# Heavy- and light-chain substitutions against a Lactobacillus aggregation promoting factor

The target is an aggregation promoting factor surface protein from Lactobacillus, possibly one domain of it. The binder is an antibody Fv, a heavy-chain and a light-chain variable domain. Structures and outcomes here are all computed, not measured, and the predictions may be mistaken.

Target sequence: MYLPQNEDLSLLFTALYTAHSGISNSQYRKYYGRLSASERAAKLWIAKRESGYNYHARNGKYYGRFQLDSSYLHGNYSVANQERTADRYVKGRYGSWAAAKRFWLAHNLY

The site combines helices and loops. It is rich in aromatics (target Y62, Y72, Y89, Y94, F103, W104) and in positive charge (target R84, R88, K91, R93), with an acidic E50 at one side.

Starting binder, heavy-chain then light-chain: VH: EVQLVQSGAEVKKPGASVKVSCKASGFTFTEYFMHWVRQRPGQGLEWIGWIEPEVGNTMFDPKFQGKARITVDASISTAYLELSRLRSDDTAVYYCSRHGGEYWGQGTLVTVSS VL: AVVMTQTPLSLPVTLGQPASISCKSSQSVPLGSLNASLNWFQQRPGQSPKRLIYLISVRDSGVPDRFSGSGSGTDFTLKISRVEAEDLGVYYCWQEFSALGTFGQGTKLEIK

Folding the sequences together gives this model.
């Protein structure tokens, strides 16, 4: 979709954060490609909602693509650690990314 | 079946140390944070800290910093809580719990008396 | 650190009547966040804690439907629609919307 010239730069900055932004192809295969289609879709859905896929998003003590409490990252803000930590957190807390999306929506609807 | 089985009761003198174990089965040990919780006699639950077994990272409530140490031996799917410089008010039941709180160990009574 | 304040600390009840336990956090639960988690535990005398409710409002398997959890922001509630004798014990809220988890003080549910 094409936008007017002067508005393109503002929307282009917004569009710089895609699911593949800031992650190598091999990392994307490791953390997303190996998931089932439904798990991958839920994980990406949450990443978009939490940060717009931005590995450098800051909101007080919440940091990165999944906006976890930065204490969970333990000083390691790398893509690999954000992805690994989020996967472990979601598995322990929710059981799956699909379950995490369902509960996220339930909280927001009420 | 997920199980968390803790080591038996301990009686210690003030100034000693104690190491409580929590052996996990029925799940992949390195995929879950493990928590430790204290309950002093007649009192409520107090969170001590967690460990991330895969990498060994820990976090503690400030009142347990320097008092508690949490470690793992992933080869036997076991987490440990070590308490140092024991005092009488460290007398409590100590629980391990898997992240999320769905599964708890049976508790380990540590009694500190002279 | 997030402080969780339970009220009341002691709740005398008549069997068959409803009960309500409040838990208030010192910090607001972030909306639309993976960190938005608050659990309720029951502890019967001499037993380990048992999770009743997780993620504010989701009942664990095997937990009777007379238990319900609700809340948002800083205010959370556990309700028992009809108290039964097996419900007596101490109830704790527990937050993990920060990496430093904290329990409320506990609410003792007892026969009046």
């Amino acid at each position: 979709m094409y936008l007017p010239q002067n508005e393109d730069l503002s929307l282009l900055f917004t569009a710089l954060y895609t699911a593949h932004s800031g992650i190598s192809n091999s990392q994307y295969r490791k953390y997303y490609g190996r998931l089932s289609a439904s798990e991958r879709a839920a994980k990406l859905w949450i990443a978009k909602r939490e940060s717009g896929y931005n590995y450098h998003a800051r909101n007080g003590k919440y940091y990165g693509r999944f906006q976890l409490d930065s204490s969970y990252l333990h000083g390691n803000y790398s893509v690999a650690n954000q992805e690994r930590t989020a996967d472990r957190y979601v598995k322990g807390r929710y059981g799956s990314w699909a379950a995490a999306k369902r509960f996220w929506l339930a909280h927001n609807l009420y | 079946e997920v199980q968390l089985v803790q080591s038996g009761a301990e009686v210690k003198k003030p100034g000693a140390s104690v190491k409580v174990s929590c052996k996990a089965s029925g799940f992949t040990f390195t995929e879950y944070f493990m928590h430790w919780v204290r309950q002093r006699p007649g009192q409520g639950l107090e969170w001590i800290g967690w460990i991330e077994p895969e990498v060994g990272n820990t976090m503690f409530d400030p009142k347990f910093q320097g008092k508690a140490r949490i470690t793992v031996d992933a080869s036997i799917s076991t987490a440990y809580l070590e308490l140092s410089r024991l005092r009488s008010d460290d007398t409590a039941v100590y629980y391990c719990s898997r992240h999320g709180g769905e599964y708890w160990g049976q508790g380990t009574l540590v009694t500190v008396s002279s | 650190a997030v402080v969780m304040t339970q009220t009341p600390l002691s709740l005398p009840v008549t069997l068959g009547q409803p009960a309500s336990i409040s838990c208030k956090s010192s910090q607001s639960v972030p909306l639309g966040s993976l960190n938005a988690s608050l659990n309720w535990f029951q502890q019967r005398p001499g037993q380990s804690p048992k999770r009743l409710i997780y993620l504010i409002s989701v009942r664990d398997s095997g937990v009777p439907d007379r238990f319900s959890g609700s809340g948002s922001g800083t205010d959370f509630t556990l309700k028992i629609s009809r108290v039964e004798a097996e419900d007596l014990g101490v109830y704790y809220c527990w937050q993990e919307f920060s990496a430093l988890g904290t329990f409320g003080q506990g609410t003792k549910l007892e026969i009046k």

Residues are numbered sequentially along each chain, not by an antibody scheme. Each variant below is compared with the baseline, meaning the best design up to that point.

## Light-chain N35→H and A36→S

Both positions are in CDR-L1. N35 lay against target Y62, and its side chain hydrogen-bonded to the backbone of target Q67 and D69. A36 had no steady contact.

The pair was computed to be strongly unfavorable, so the baseline stayed. No reliable pose came out, leaving the new contacts unknown. Loss of the asparagine amide, which had served those backbone bonds, may have contributed.

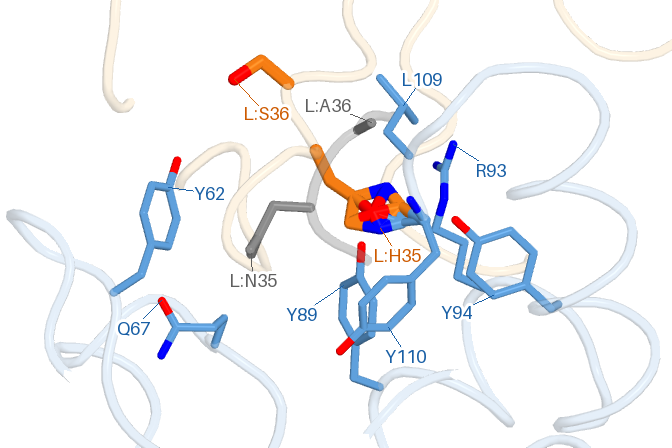
Close-up of light-chain N35→H and A36→S near target Y62, Q67, Y89, R93, Y94, L109 and Y110, with old side chains gray, new ones orange and target residues blue. Throughout, dashed lines are the polar contacts of just the one model drawn; the text follows the consensus of the predictions, so the two can differ.

## Heavy-chain E52→D and H99→D, light-chain F97→L

Heavy-chain E52 (CDR-H2) only grazed target T85 and R88. Heavy-chain H99 (CDR-H3) rested on target Y89, G92 and R93. Light-chain F97 (CDR-L3) gave a backbone hydrogen bond to target Y62.

Together these substitutions were computed to be strongly favorable, and the triple variant became the baseline. D52 formed a salt bridge with target R88 and D99 one with target R93, while L97 had no steady contact. The likely reason is acid meeting base, though the three changes were not separated.

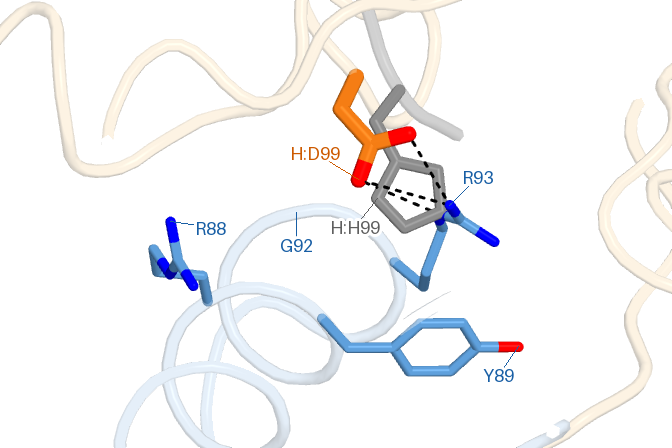
Close-up of heavy-chain H99→D with target R88, Y89, G92 and R93.

## Heavy-chain Y32→F, light-chain A36→P and E96→D

Heavy-chain Y32 (CDR-H1) sat on target K91 and G92. Light-chain A36 brushed target Y94 and F103. Light-chain E96 (CDR-L3) hydrogen-bonded to target Y72 and formed a salt bridge with target R93.

The combination was computed to be strongly unfavorable and was dropped. With no dependable pose, the contacts cannot assign blame. One possibility is that aspartate, a carbon shorter than glutamate, reached target Y72 and R93 less well.

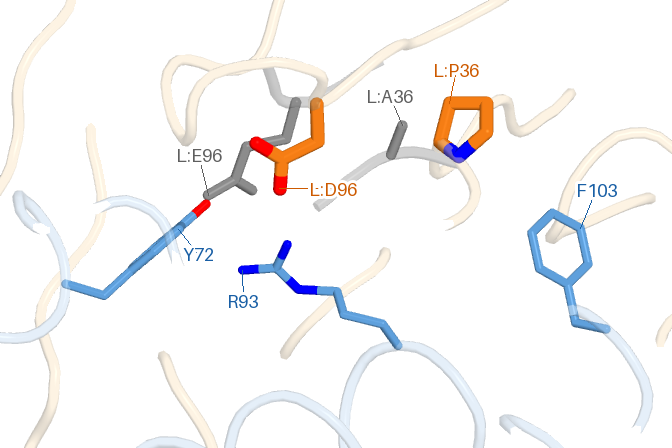
Close-up of light-chain E96→D and A36→P, laid onto the earlier design's pose, with target Y72, R93 and F103.

## Heavy-chain T58→V and D99→T

T58 (CDR-H2) made slight contact with target H74. D99 held its salt bridge with target R93.

This variant, too, was computed to be strongly unfavorable, and the baseline was kept. No trustworthy pose was found. Threonine carries no charge, so losing the attraction to target R93 is a reasonable suspect.

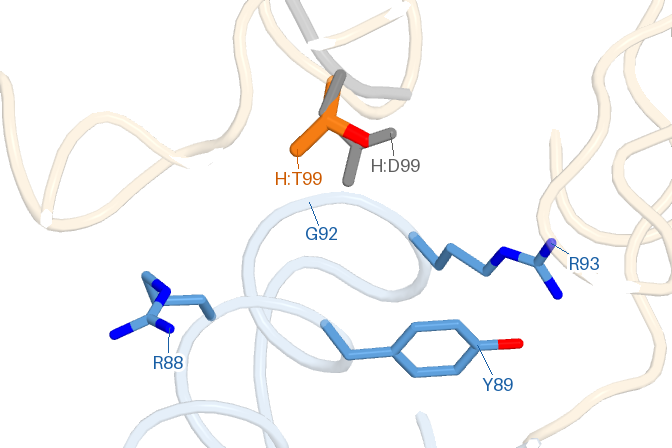
Close-up of heavy-chain D99→T with target R88, Y89, G92 and R93.

## Heavy-chain T30→K and light-chain G32→D

Heavy-chain T30 (CDR-H1) lay at the edge of target R88. Light-chain G32 (CDR-L1) contributed a backbone hydrogen bond to target N108.

The model judged the pair strongly unfavorable, so neither substitution was carried forward. The pose was unreliable. A lysine near target R88 would place like charges together, which may have hurt, but the aspartate's share is unknown.

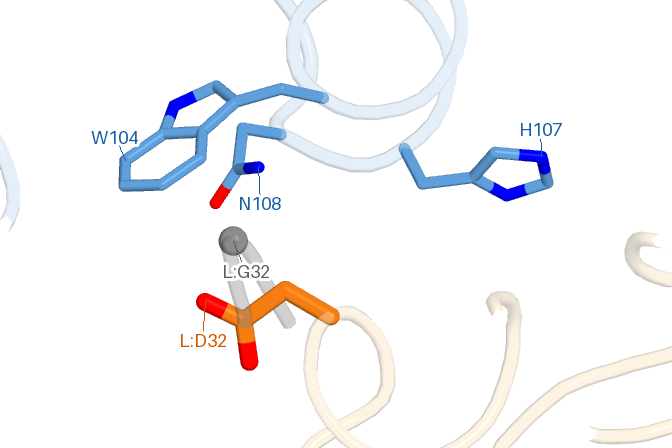
Close-up of light-chain G32→D, laid onto the earlier design's pose, with target W104, H107 and N108.

## Heavy-chain W50→L, light-chain G32→K and S33→N

Heavy-chain W50 (CDR-H2) covered target Y72. Light-chain G32 again bonded through its backbone to target N108, and neighboring S33 skirted target E50, Y94 and W104.

Strongly unfavorable was the computed result, and the baseline did not change. Again no pose could be trusted. Lysine adds length and charge where glycine had no side chain, a plausible source of trouble that this variant cannot isolate.

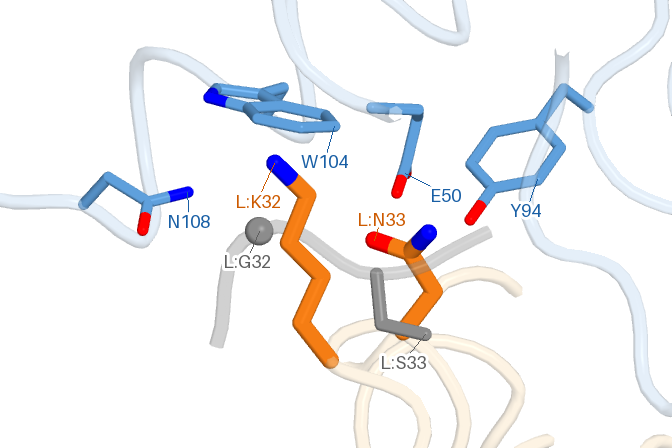
Close-up of light-chain G32→K and S33→N, laid onto the earlier design's pose, with target E50, Y94, W104 and N108.

## Heavy-chain F33→I and light-chain Y54→K

Heavy-chain F33 (CDR-H1) stacked its bulk on target Y72. Light-chain Y54, a framework residue, just reached target R93 and Y94.

The variant was computed to be unfavorable, and the baseline remained. I33 moved to target R88, while K54 kept the same marginal contacts. Heavy-chain D52 gained a salt bridge with target R84, but D99 lost its own with target R93, and that loss probably mattered.

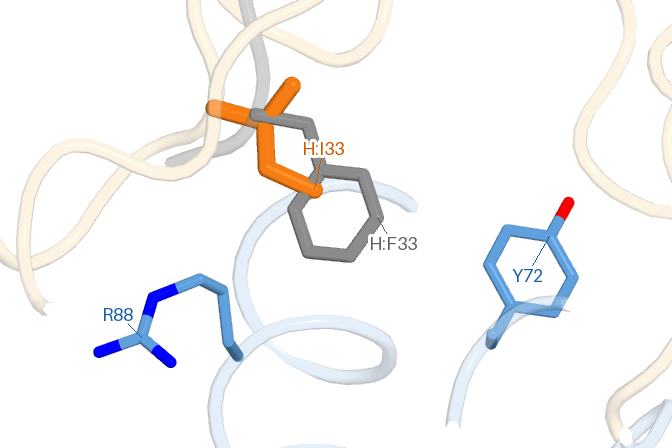
Close-up of heavy-chain F33→I with target Y72 and R88.

## Heavy-chain F33→W and M59→N

F33 touched target Y72, and M59 (CDR-H2) lay on target S71.

This pair was computed to be favorable and became the new baseline. W33 kept target Y72 and added T85, R88 and Y89; N59 had only a faint contact with target S71. Tryptophan's larger aromatic surface probably helped, although M59→N was not tested alone.

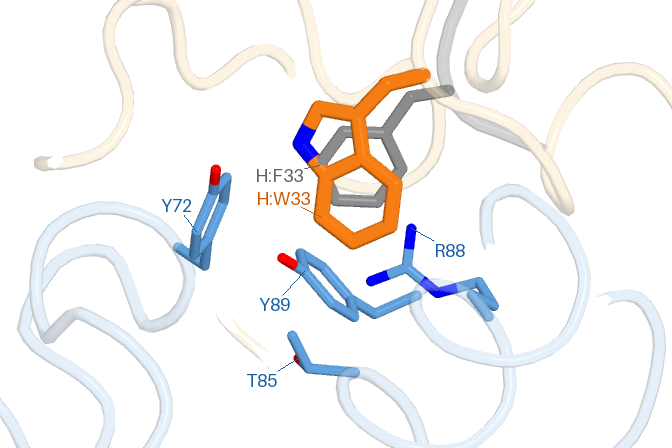
Close-up of heavy-chain F33→W with target Y72, T85, R88 and Y89.

## Heavy-chain W33→H and E54→D, light-chain S98→K

Heavy-chain W33 covered target Y72, T85, R88 and Y89. Heavy-chain E54 (CDR-H2) formed salt bridges with target R84 and R88. Light-chain S98 (CDR-L3) hydrogen-bonded to target K61.

All three together were computed to be strongly unfavorable, so W33, E54 and S98 stayed. No credible pose emerged. Lysine facing target K61 would set two positive charges close together, one possible cause among several.

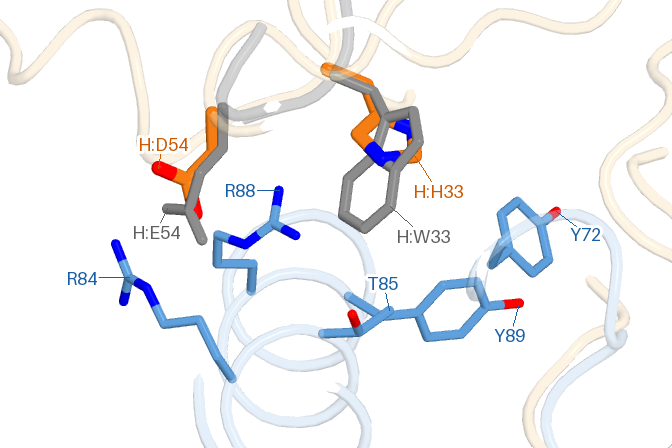
Close-up of heavy-chain W33→H and E54→D, laid onto the earlier design's pose, with target Y72, R84, T85, R88 and Y89.

## Heavy-chain D99→F and light-chain A99→G

Heavy-chain D99 paired with target R93. Light-chain A99 (CDR-L3) nestled against target D69 and Y72.

The outcome was computed to be strongly unfavorable, and the baseline held. The pose was too uncertain to read contacts from. As with threonine, phenylalanine brings no negative charge to target R93, which fits the result without proving the cause.

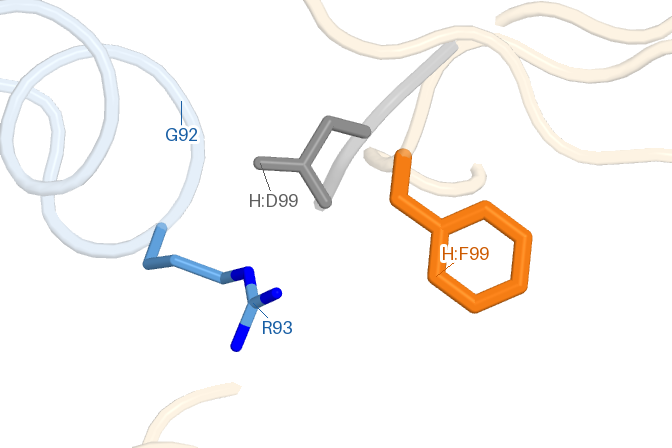
Close-up of heavy-chain D99→F, laid onto the earlier design's pose, with target G92 and R93.

## Heavy-chain W50→L and light-chain G32→Y

Heavy-chain W50 touched target Y72. Light-chain G32 made backbone hydrogen bonds to target W104 and N108.

This variant was computed to be neutral, about level with the baseline, and was not adopted. L50 lost steady contact, while Y32 settled on target N108. Heavy-chain E31 also gained contact with target K91, and N59 a hydrogen bond to target H74. Such gains may have offset the losses.

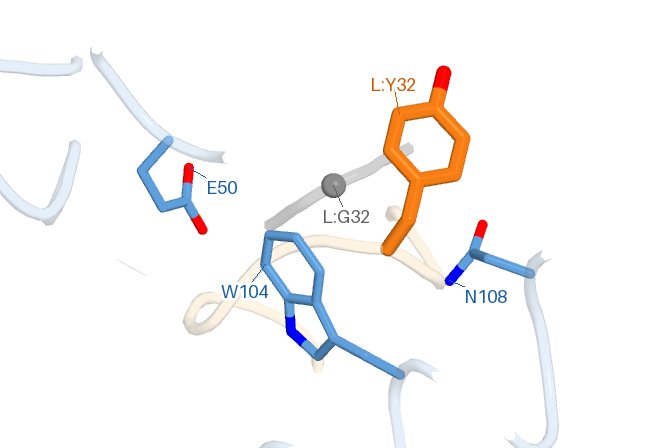
Close-up of light-chain G32→Y with target E50, W104 and N108.

## Heavy-chain W33→F and light-chain A99→G

W33 spanned target Y72, T85, R88 and Y89, and light-chain A99 sat on target D69 and Y72.

The pair was computed to be strongly unfavorable, leaving the baseline unchanged. F33 retained only target Y72, and G99 made just faint contacts. Less side-chain surface at both positions is the likely reason, in unknown proportions.

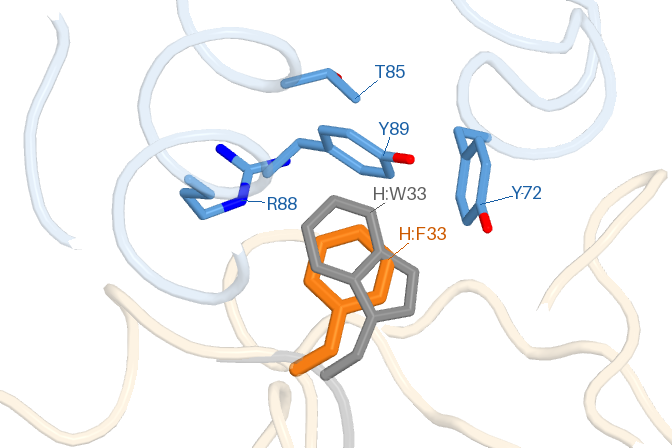
Close-up of heavy-chain W33→F with target Y72, T85, R88 and Y89.

## Light-chain P30→E and L55→V

P30 (CDR-L1) lightly met target Y62. L55 (CDR-L2) filled space against target Y94 and F103.

Computed to be strongly unfavorable, this variant was set aside. No pose was reliable enough to show what E30 or V55 did. Valine is smaller than leucine and may have covered the two aromatics less fully.

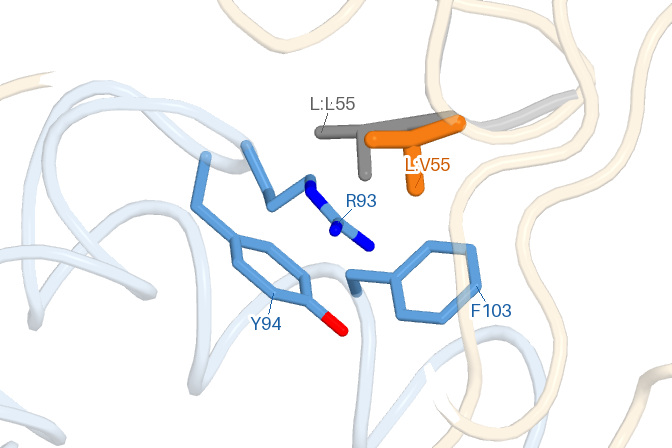
Close-up of light-chain L55→V, laid onto the earlier design's pose, with target R93, Y94 and F103.

## Light-chain G32→M and I56→V

G32 supplied backbone hydrogen bonds to target W104 and N108. I56 (CDR-L2) lay on target F103 and H107.

The pair was computed to be unfavorable and was not kept. M32 rested on target N108, but V56 lost steady contact. Light-chain L31 picked up target F103 and H107, evidently without full compensation. Valine's smaller side chain is a plausible weak point.

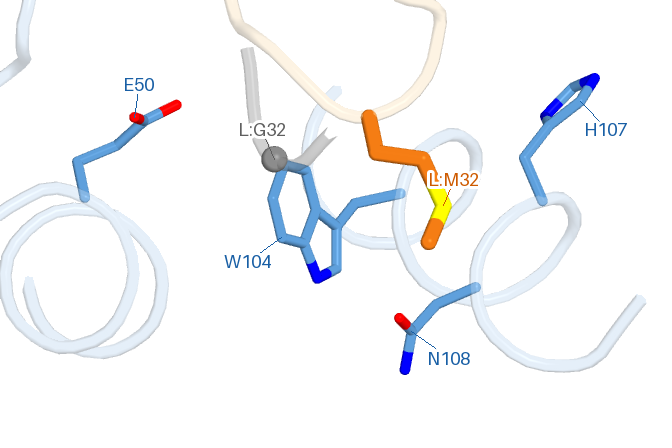
Close-up of light-chain G32→M with target E50, W104, H107 and N108.

## Heavy-chain Y32→F and E102→Q

Y32 sat on target K91 and G92. E102 (CDR-H3) had no steady contact with the target.

These substitutions were computed to be favorable, and the variant became the baseline. F32 kept both contacts, and Q102 still had none. The contacts therefore do not explain the gain, though they suggest the tyrosine hydroxyl was dispensable here.

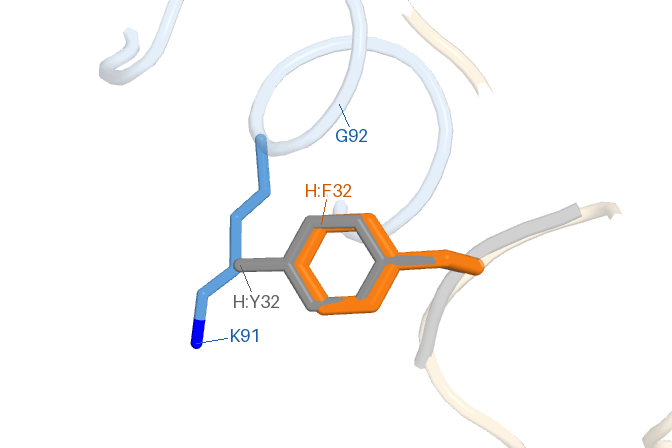
Close-up of heavy-chain Y32→F with target K91 and G92.

## Heavy-chain W33→L and N57→Q

W33 covered target Y72, T85, R88 and Y89. N57 (CDR-H2) lay on target H74.

The variant was computed to be strongly unfavorable, so the baseline stood. L33 touched only target R88, whereas Q57 kept target H74 and added a hydrogen bond to it. Salt bridges from E54 to target R88 and from D99 to target R93 disappeared. Losing the broad aromatic at 33 probably contributed.

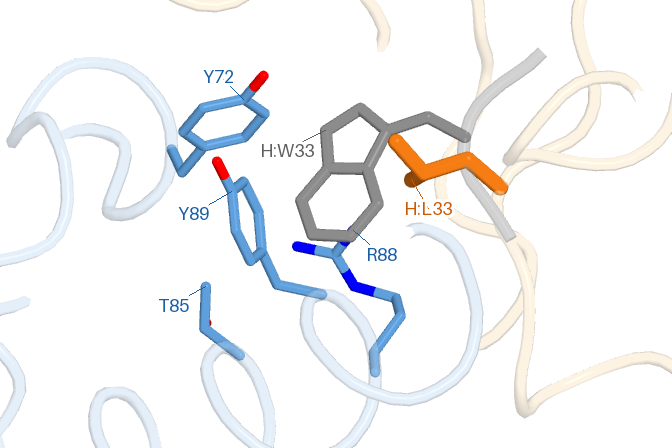
Close-up of heavy-chain W33→L with target Y72, T85, R88 and Y89.

## The overall best design

The best design was the Y32→F and E102→Q variant, computed to be far more favorable than the starting binder. It also carried heavy-chain E52→D, F33→W, M59→N and H99→D, and light-chain F97→L.

Best binder, heavy-chain then light-chain: VH: EVQLVQSGAEVKKPGASVKVSCKASGFTFTEFWMHWVRQRPGQGLEWIGWIDPEVGNTNFDPKFQGKARITVDASISTAYLELSRLRSDDTAVYYCSRDGGQYWGQGTLVTVSS VL: AVVMTQTPLSLPVTLGQPASISCKSSQSVPLGSLNASLNWFQQRPGQSPKRLIYLISVRDSGVPDRFSGSGSGTDFTLKISRVEAEDLGVYYCWQELSALGTFGQGTKLEIK

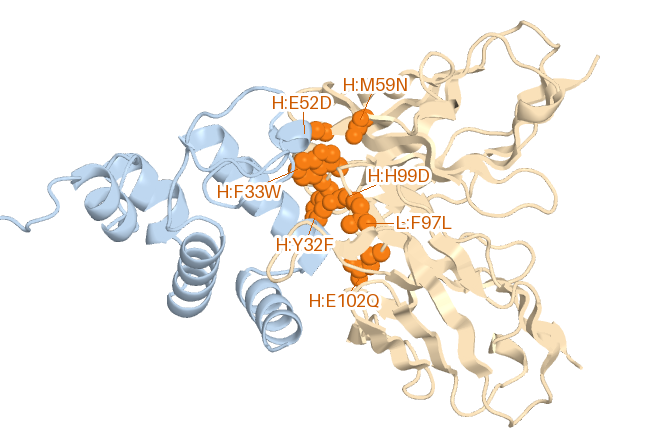
The whole final complex, target pale blue and binder pale orange, with side chains that differ from the start shown as orange spheres.

## What this target wants from a binder

The predictions favor acids facing the target's basic patch. Heavy-chain E31 paired with target K91, E54 with R84 and R88, and D99 with R93; light-chain E96 also met R93. Neutral replacements at heavy-chain 99 did poorly, though always alongside another change. D52's early salt bridge was absent from the final contacts, so its value is less certain.

At heavy-chain 33, they favor a large aromatic, with tryptophan ahead of the phenylalanine, isoleucine, histidine and leucine variants, none tested alone. Phenylalanine suits heavy-chain 32, although it also appeared in one failed combination. Heavy-chain W50 touched target Y72, yet leucine was tolerated once, beside light-chain Y32.

On the light chain, the predictions favor keeping N35 for its backbone hydrogen bonds, and L55 and I56 for greasy contact with target F103. Glycine remained the safest choice at 32: aspartate and lysine appeared in strongly unfavorable variants, methionine in a milder one, and tyrosine in a neutral one. Be wary of adding positive charge near target K61 or R88, and of trimming light-chain A99, while remembering that these warnings come from combined substitutions.